The target is a bacterial FCP1 homology domain-containing protein.

Target sequence: MSQIAYYQPVRPVINKLFDWARLTQFLQPRNHLEANRVIYVDVDDTLIRTYGTKQIPMPASAEFVRRMHTAGHTLYCWSRGGGDYACEVATSLDIADCFVAFLPKPDVVLDDRGADLLDYCVVVLPANASNH

Starting minibinder: SEAFLRRQLRQFREWRKQHQRNIRRYKYLRAREGDEKYDEYIAEDQIIVAILEILIEIIEALL

Predicted structure:
Amino acid sequence: MSQIAYYQPVRPVINKLFDWARLTQFLQPRNHLEANRVIYVDVDDTLIRTYGTKQIPMPASAEFVRRMHTAGHTLYCWSRGGGDYACEVATSLDIADCFVAFLPKPDVVLDDRGADLLDYCVVVLPANASNH
Amino acid sequence: SEAFLRRQLRQFREWRKQHQRNIRRYKYLRAREGDEKYDEYIAEDQIIVAILEILIEIIEALL
Repeated sequence: MSQIAYYQPVRPVINKLFDWARLTQFLQPRNHLEANRVIYVDVDDTLIRTYGTKQIPMPASAEFVRRMHTAGHTLYCWSRGGGDYACEVATSLDIADCFVAFLPKPDVVLDDRGADLLDYCVVVLPANASNH
Repeated sequence: SEAFLRRQLRQFREWRKQHQRNIRRYKYLRAREGDEKYDEYIAEDQIIVAILEILIEIIEALL
């Protein structure tokens, strides 16, 4: 229900347009993730957070991975630490089978959009993982 | 208060930027996938941007 209402064509709710709090809620951007998308998932500070020598799982992110895999999306896991490191972490979290591949993050990107190469992507912060 | 208005102005400018990014993304998806639902998403974001532009102008005039 709420997801359908979130992306329904605009039907003005008259009272929402005449209340500042409701108006600002209406104006707030809503992230929309279409079906069958390609998703890249980071490792450090996304799937795990490191405190000293301990790696602490971030369960909302692991649940995001499982939900996206079940929904039919194509997932890649990538890391500055490299593809082998990404695979080790995903295996320790029992989500490695959700990913089609484990990749290093790039040092150099050849792309005509330069710094704007993610302009066509939905960007999800780990704190918002449970909202998808 | 002036502090409240400045906070709202920053928020509305950021929301306008995000809606404009969504419009570009939906136009790209429309061209790539051919799905007419993106036309509705584009129109909705365009309406919201128009409202934000008006609110931003009003707040700027008050400061």

All structures and binding outcomes described here are computed, not measured in experiments.

The first variant carries Q8E, in the binder's first helix, and the modelled interaction stays about the same. Glutamate rests against target W20 just as glutamine did. The two are similar in size and shape, and the added charge seems to matter little here. The starting design remains the current lead.

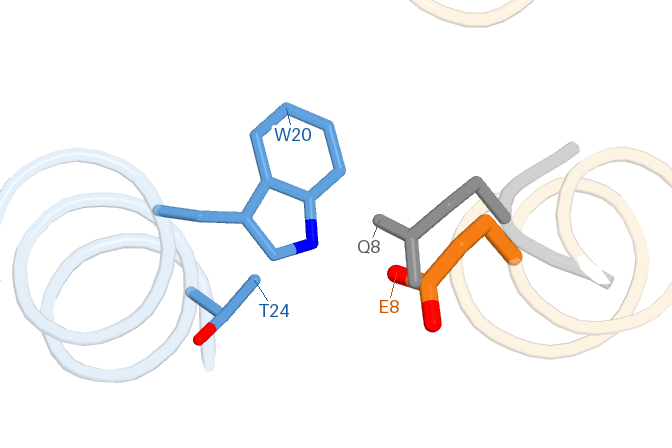
Q8E is shown near target W20 and T24, with the old side chain gray, the new one orange and target residues blue. The close-ups each come from a single predicted structure, whose polar contacts are dashed; only those that persist from model to model count as bonds in the text.

With N22D+I48R, the modelled interaction gets stronger. In the second helix, I48 lay against target F26 and L27. Arginine keeps those contacts and adds a hydrogen bond to the F26 backbone, despite sitting near the like charge of target R30. In the first helix, N22 only grazed R30, and D22 has no lasting target contact. Binder Y41 now meets R30, while binder Y38 loses a hydrogen bond to target R37. The new backbone bond is a plausible source of the gain, though the mutations are not separated. This variant becomes the current lead.

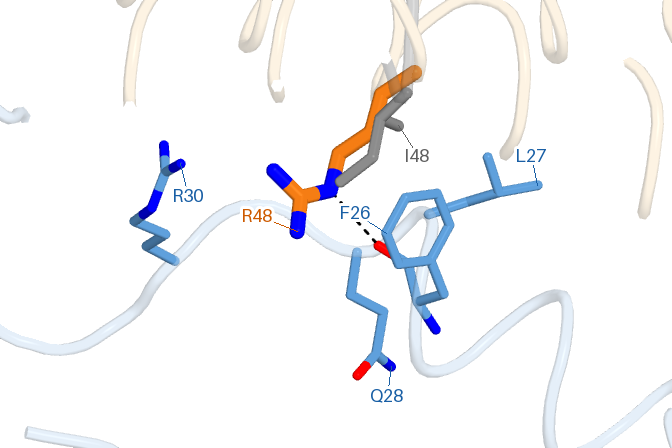
I48R is shown with target F26, L27, Q28 and R30.

R21L+R25Y, both in the first helix, makes the modelled interaction much stronger. R21 only brushed target D119 and C121, whereas leucine settles against V123 and L125, nonpolar loop residues that suit it chemically. Y25 gives up arginine's salt bridge to target E34, keeps Y120 and V122, and adds C121. Binder E14 and K17 also engage, reaching target A127, N128 and L125 between them, while binder E33 and Y41 let go of R37 and R30. Together, the mutations appear to trade charge pairs for a closer hydrophobic fit along this loop. Both carry forward in the current lead.

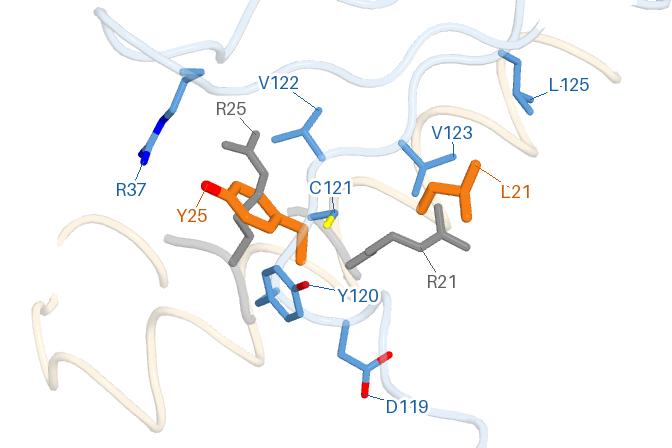
R21L and R25Y are shown with target R37, D119, Y120, C121, V122, V123 and L125.

I51N, in the second helix, leaves the modelled interaction weaker. Isoleucine sat against target L27, but asparagine only skims F26 and L27. A small polar amide is probably a poor cover for this greasy patch, and a new contact between binder I54 and target Y7 does not compensate. I51 stays.

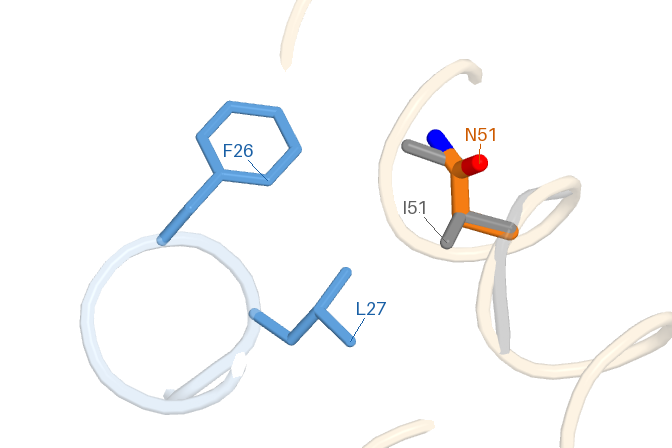
I51N is shown with target F26 and L27, with the old binder laid onto the new pose.

The modelled interaction also gets weaker with R48K. Lysine retains the hydrogen bond to the target F26 backbone, the contacts with F26 and L27, and the closeness to R30. The losses lie elsewhere: binder I47 leaves F26, and the backbone of binder E14 no longer bonds to target N128. Arginine's broad, flat tip may seat the binder better, which would mean that charge and a backbone bond are not the whole requirement. R48 is kept.

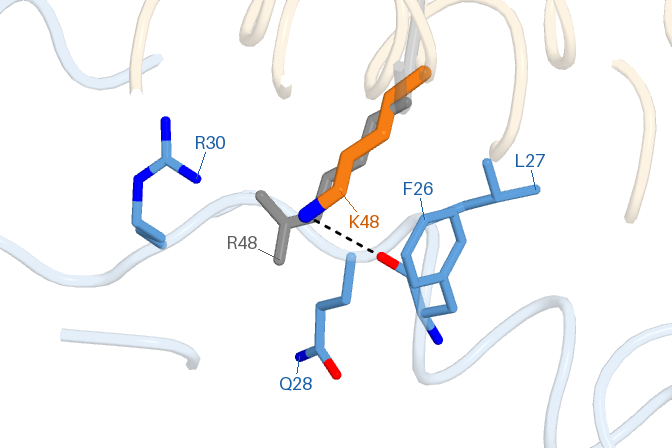
R48K is shown with target F26, L27, Q28 and R30.

Under W15S+H19W, the modelled interaction becomes much weaker, and the binder can no longer be placed reliably. In the current lead's first helix, W15 spreads across target T24, L27, Q28 and P29, and H19 hydrogen-bonds to the L27 backbone. Serine cannot cover that surface, and tryptophan may be too bulky to stand in for histidine. Either could be responsible, and neither is kept.

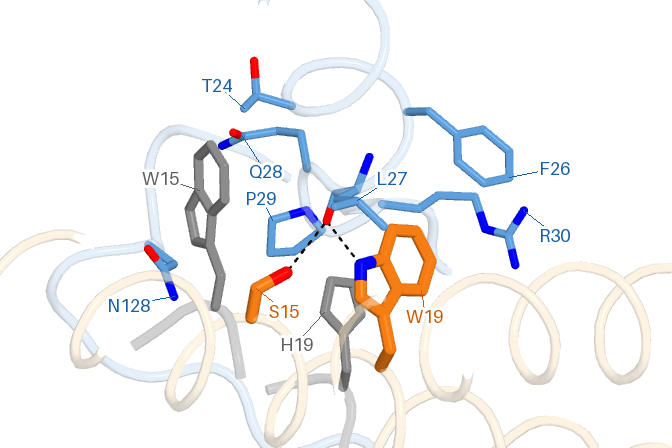
W15S and H19W are shown with target T24, F26, L27, Q28, P29, R30 and N128.

L21I+L52W gives a much weaker modelled interaction, with no trustworthy bound structure. L21 had fitted against target V123 and L125, and L52, in the second helix, against target L27. Both replacements are hydrophobic, so shape is the likelier problem: isoleucine branches closer to the backbone, and tryptophan needs far more room. The pair is dropped without showing which matters more.

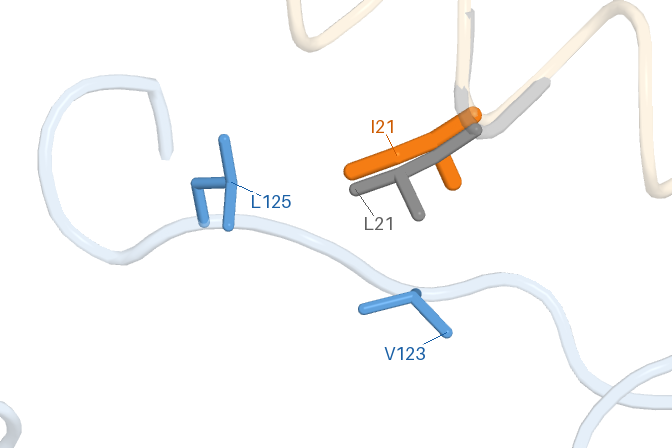
L21I is shown with target V123 and L125, with the variant laid onto the earlier design's pose.

For K17R+L52Y, the modelled interaction is much weaker and the binder's position is again uncertain. K17 lay along target L125, and L52 against target L27. Arginine preserves the charge with a larger tip, while tyrosine puts another aromatic ring at 52. Crowding beside L27 would fit this variant and the previous one, but neither isolates it. The current lead is unchanged.

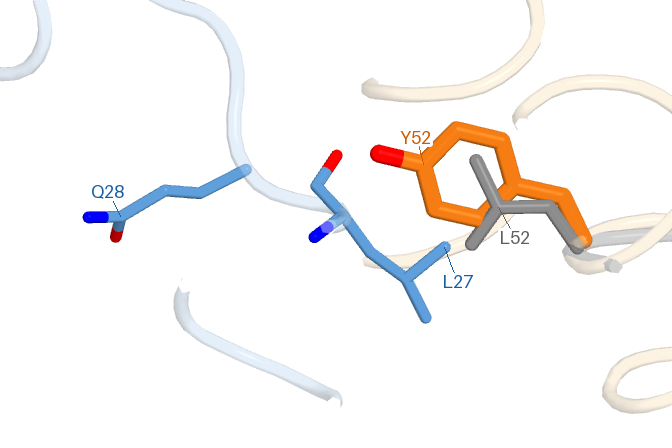
L52Y is shown with target L27 and Q28, with the variant laid onto the earlier design's pose.

Q18N+R48W weakens the modelled interaction greatly, leaving no dependable docking. In the current lead, Q18 reaches from the first helix to hydrogen-bond with target N128 and the backbones of V123 and L125, and it also touches P29 and H132. Asparagine has the same amide on a shorter stem and may fall short of these partners. Tryptophan at 48 is unlikely to reproduce arginine's bond to the target F26 backbone. Both mutations are discarded.

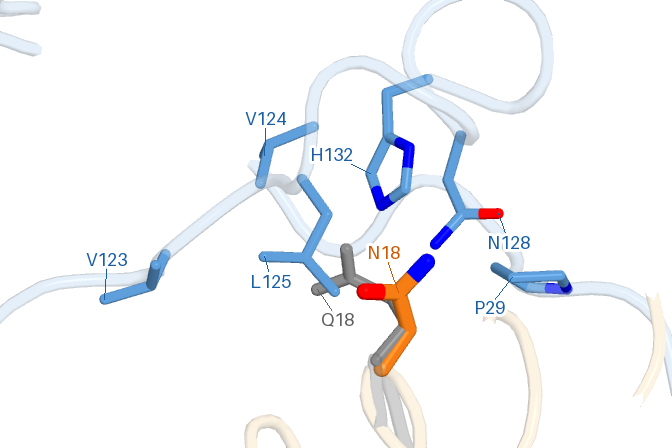
Q18N is shown with target P29, V123, V124, L125, N128 and H132, with the variant laid onto the earlier design's pose.

With E14Q, in the first helix, the modelled interaction gets stronger. Like glutamate, glutamine touches target A127, and its backbone hydrogen-bonds to N128. The one change is that binder F12 loses contact with target T24, so the contacts do not explain the gain. A neutral amide may be easier than a carboxylate to shield from water beside A127. This variant takes over as the current lead.

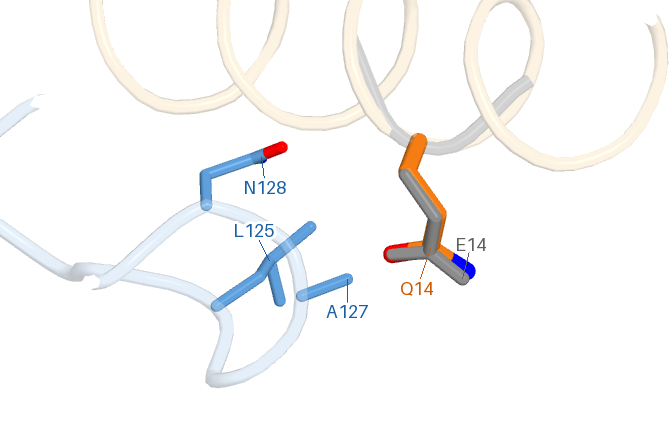
E14Q is shown with target L125, A127 and N128, with the old binder laid onto the new pose.

D45N+L62I, both in the second helix, makes the modelled interaction much weaker. D45 only grazed target H32, N45 has no persistent contact, and position 62 has none before or after. Binder I47 loses target F26, while binder Q8 and F12 pick up W20 and T24. These small shifts do not account for so large a drop, and the variant is set aside.

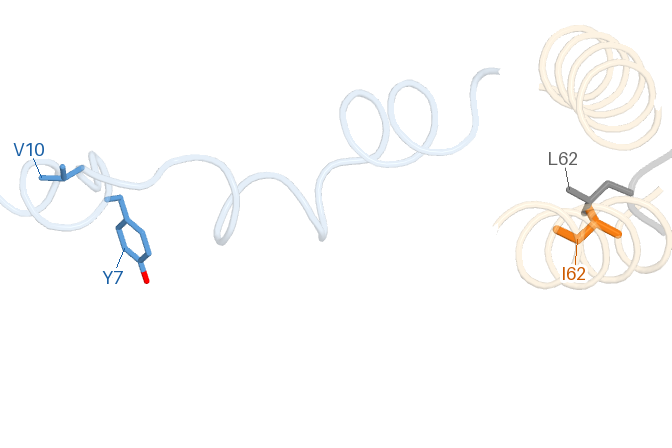
L62I is shown with target Y7 and V10.

The modelled interaction gets much weaker with S1M+L52Q. Position 1, at the binder's tip, makes no steady contact either way. Q52 still touches target L27 and adds a hydrogen bond to its backbone. Binder Q8 and F12 gain contacts with W20 and T24, but Q14 loses its backbone bond to N128. Position 52 is the likelier cause, suggesting that an extra bond does not repay the loss of a nonpolar side chain beside L27. Neither mutation is retained.

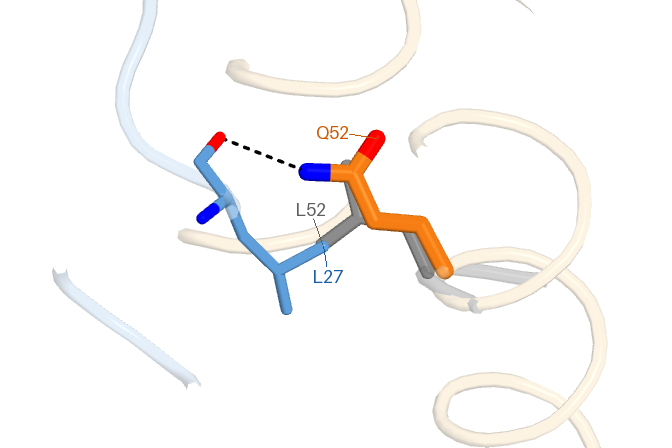
L52Q is shown with target L27.

F12Y+Y26R, both in the first helix, yields a much weaker modelled interaction. F12 rested on target W20, which tyrosine hardly reaches. Y26 lay against target H32 and hydrogen-bonded to it, while arginine finds no stable partner. Aromatic contacts fade at both sites, so the cost cannot be assigned to one. F12 and Y26 stay.

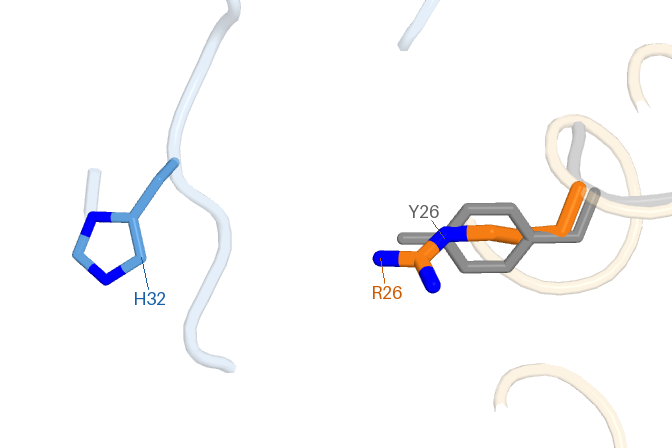
Y26R is shown with target H32.

With H19N+R48V, the modelled interaction is much weaker, and no convincing complex forms. Binder H19 and R48 had hydrogen-bonded to the neighboring backbones of target L27 and F26, respectively. Asparagine may not reach as histidine does, and valine's side chain cannot hydrogen-bond at all. Losing this shared grip is a reasonable explanation, and the current lead stands.

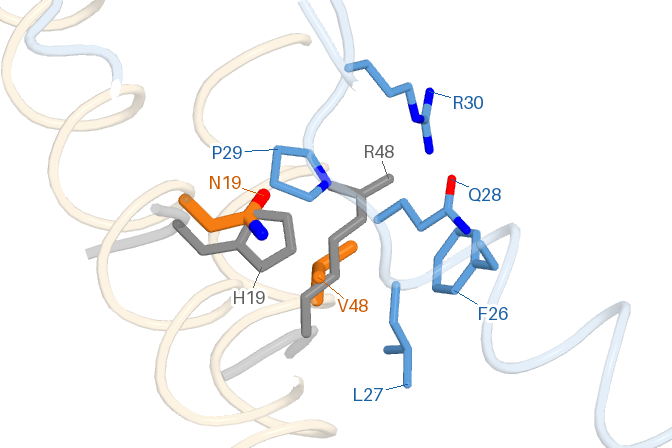
H19N and R48V are shown with target F26, L27, Q28, P29 and R30.

Q14Y makes the modelled interaction weaker. Tyrosine keeps the contact with target A127 and the backbone bond to N128, so the contacts offer no clear reason. Since glutamine outperforms both glutamate and tyrosine, the site seems to prefer a neutral side chain of moderate size. Q14 remains.

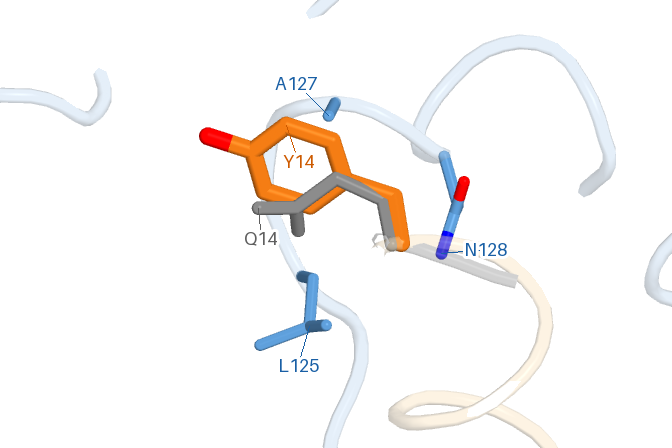
Q14Y is shown with target L125, A127 and N128.

For I47L+R48F, the modelled interaction gets much weaker. I47 touched target F26, and leucine does not hold that contact. Phenylalanine at 48 still lies against F26 and L27 and removes the like charge near R30, but it gives up the backbone hydrogen bond. A new contact between binder L55 and target L23 does not make up the difference. Hydrophobicity alone seems insufficient around F26, and the pair is not adopted.

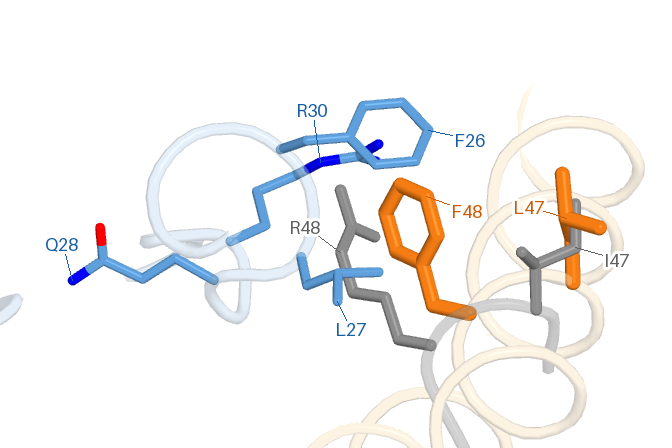
I47L and R48F are shown with target F26, L27, Q28 and R30.

E2K+L21H leaves the modelled interaction much weaker. Position 2 has no lasting target contact in either form. Histidine at 21 keeps target V123 but loses L125, instead touching D119 and hydrogen-bonding to the backbones of L118 and C121. The binder shifts: its Q14 and K17 leave A127, N128 and L125, while its E33, K37 and Y38 engage target R37 and E34, much as in the starting design. With polar arginine or histidine at 21, the binder thus adopts similar contacts, suggesting that leucine helps anchor the better arrangement. L21 and E2 stay.

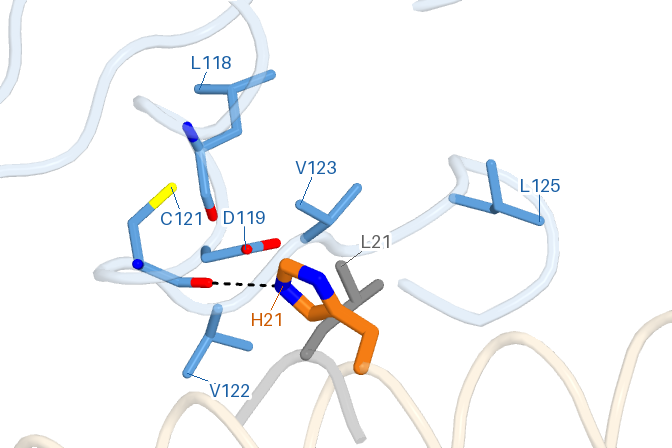
L21H is shown with target L118, D119, C121, V122, V123 and L125.

Q18M+Y28R makes the modelled interaction much weaker, with no reliable placement of the binder. Methionine has roughly glutamine's reach but lacks the amide that bonded to target N128 and the V123 and L125 backbones. Y28, in the first helix, lay against target R113, D119 and Y120, and arginine would replace its ring with a positive charge near R113. Either could contribute, and neither carries forward.

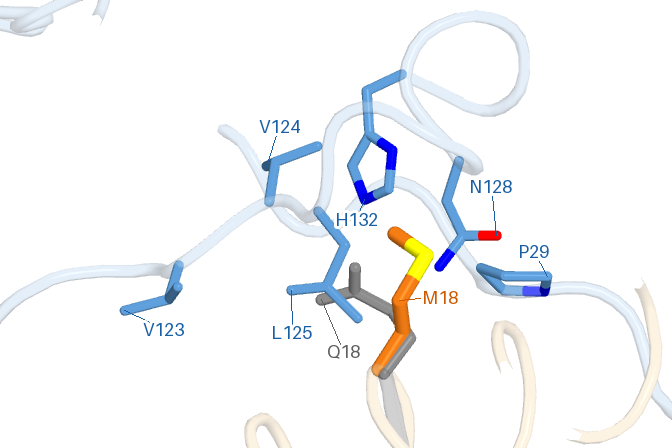
Q18M is shown with target P29, V123, V124, L125, N128 and H132, with the variant laid onto the earlier design's pose.

The best design overall is E14Q+R21L+N22D+R25Y+I48R. Its modelled interaction is much stronger than that of the starting design, and its interface is predicted with confidence.

Final sequence: SEAFLRRQLRQFRQWRKQHQLDIRYYKYLRAREGDEKYDEYIAEDQIRVAILEILIEIIEALL

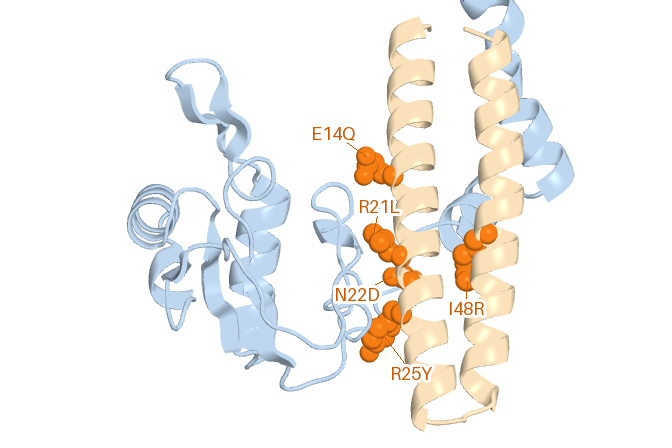
The whole final complex is shown with the target pale blue, the binder pale orange and the side chains that differ from the start as orange spheres.

The predictions favor a binder that covers two target regions at once. Along the stretch from target D119 to N128, they favor leucine at binder position 21 against V123 and L125, tyrosines at 25 and 28 around Y120, and neutral glutamine at 14. Q18 supplies an amide long enough to reach the loop's backbone, K17 lies along L125, and R24 pairs with D119.

Around target W20 to H32, they favor aromatic F12, W15 and Y26, and aliphatic I47, I51 and L52 against target F26 and L27. Binder H19 and R48 bond to the backbone there, with arginine preferred to lysine despite nearby target R30.

The predictions disfavor polar residues at 21, 51 and 52, aromatic rings at 14, 48 and 52, and replacing Q18, and new hydrogen bonds do not appear to offset lost hydrophobic fit. Only the preferences at 14, at 51 and for arginine over lysine at 48 rest on single mutations, so the others are less certain.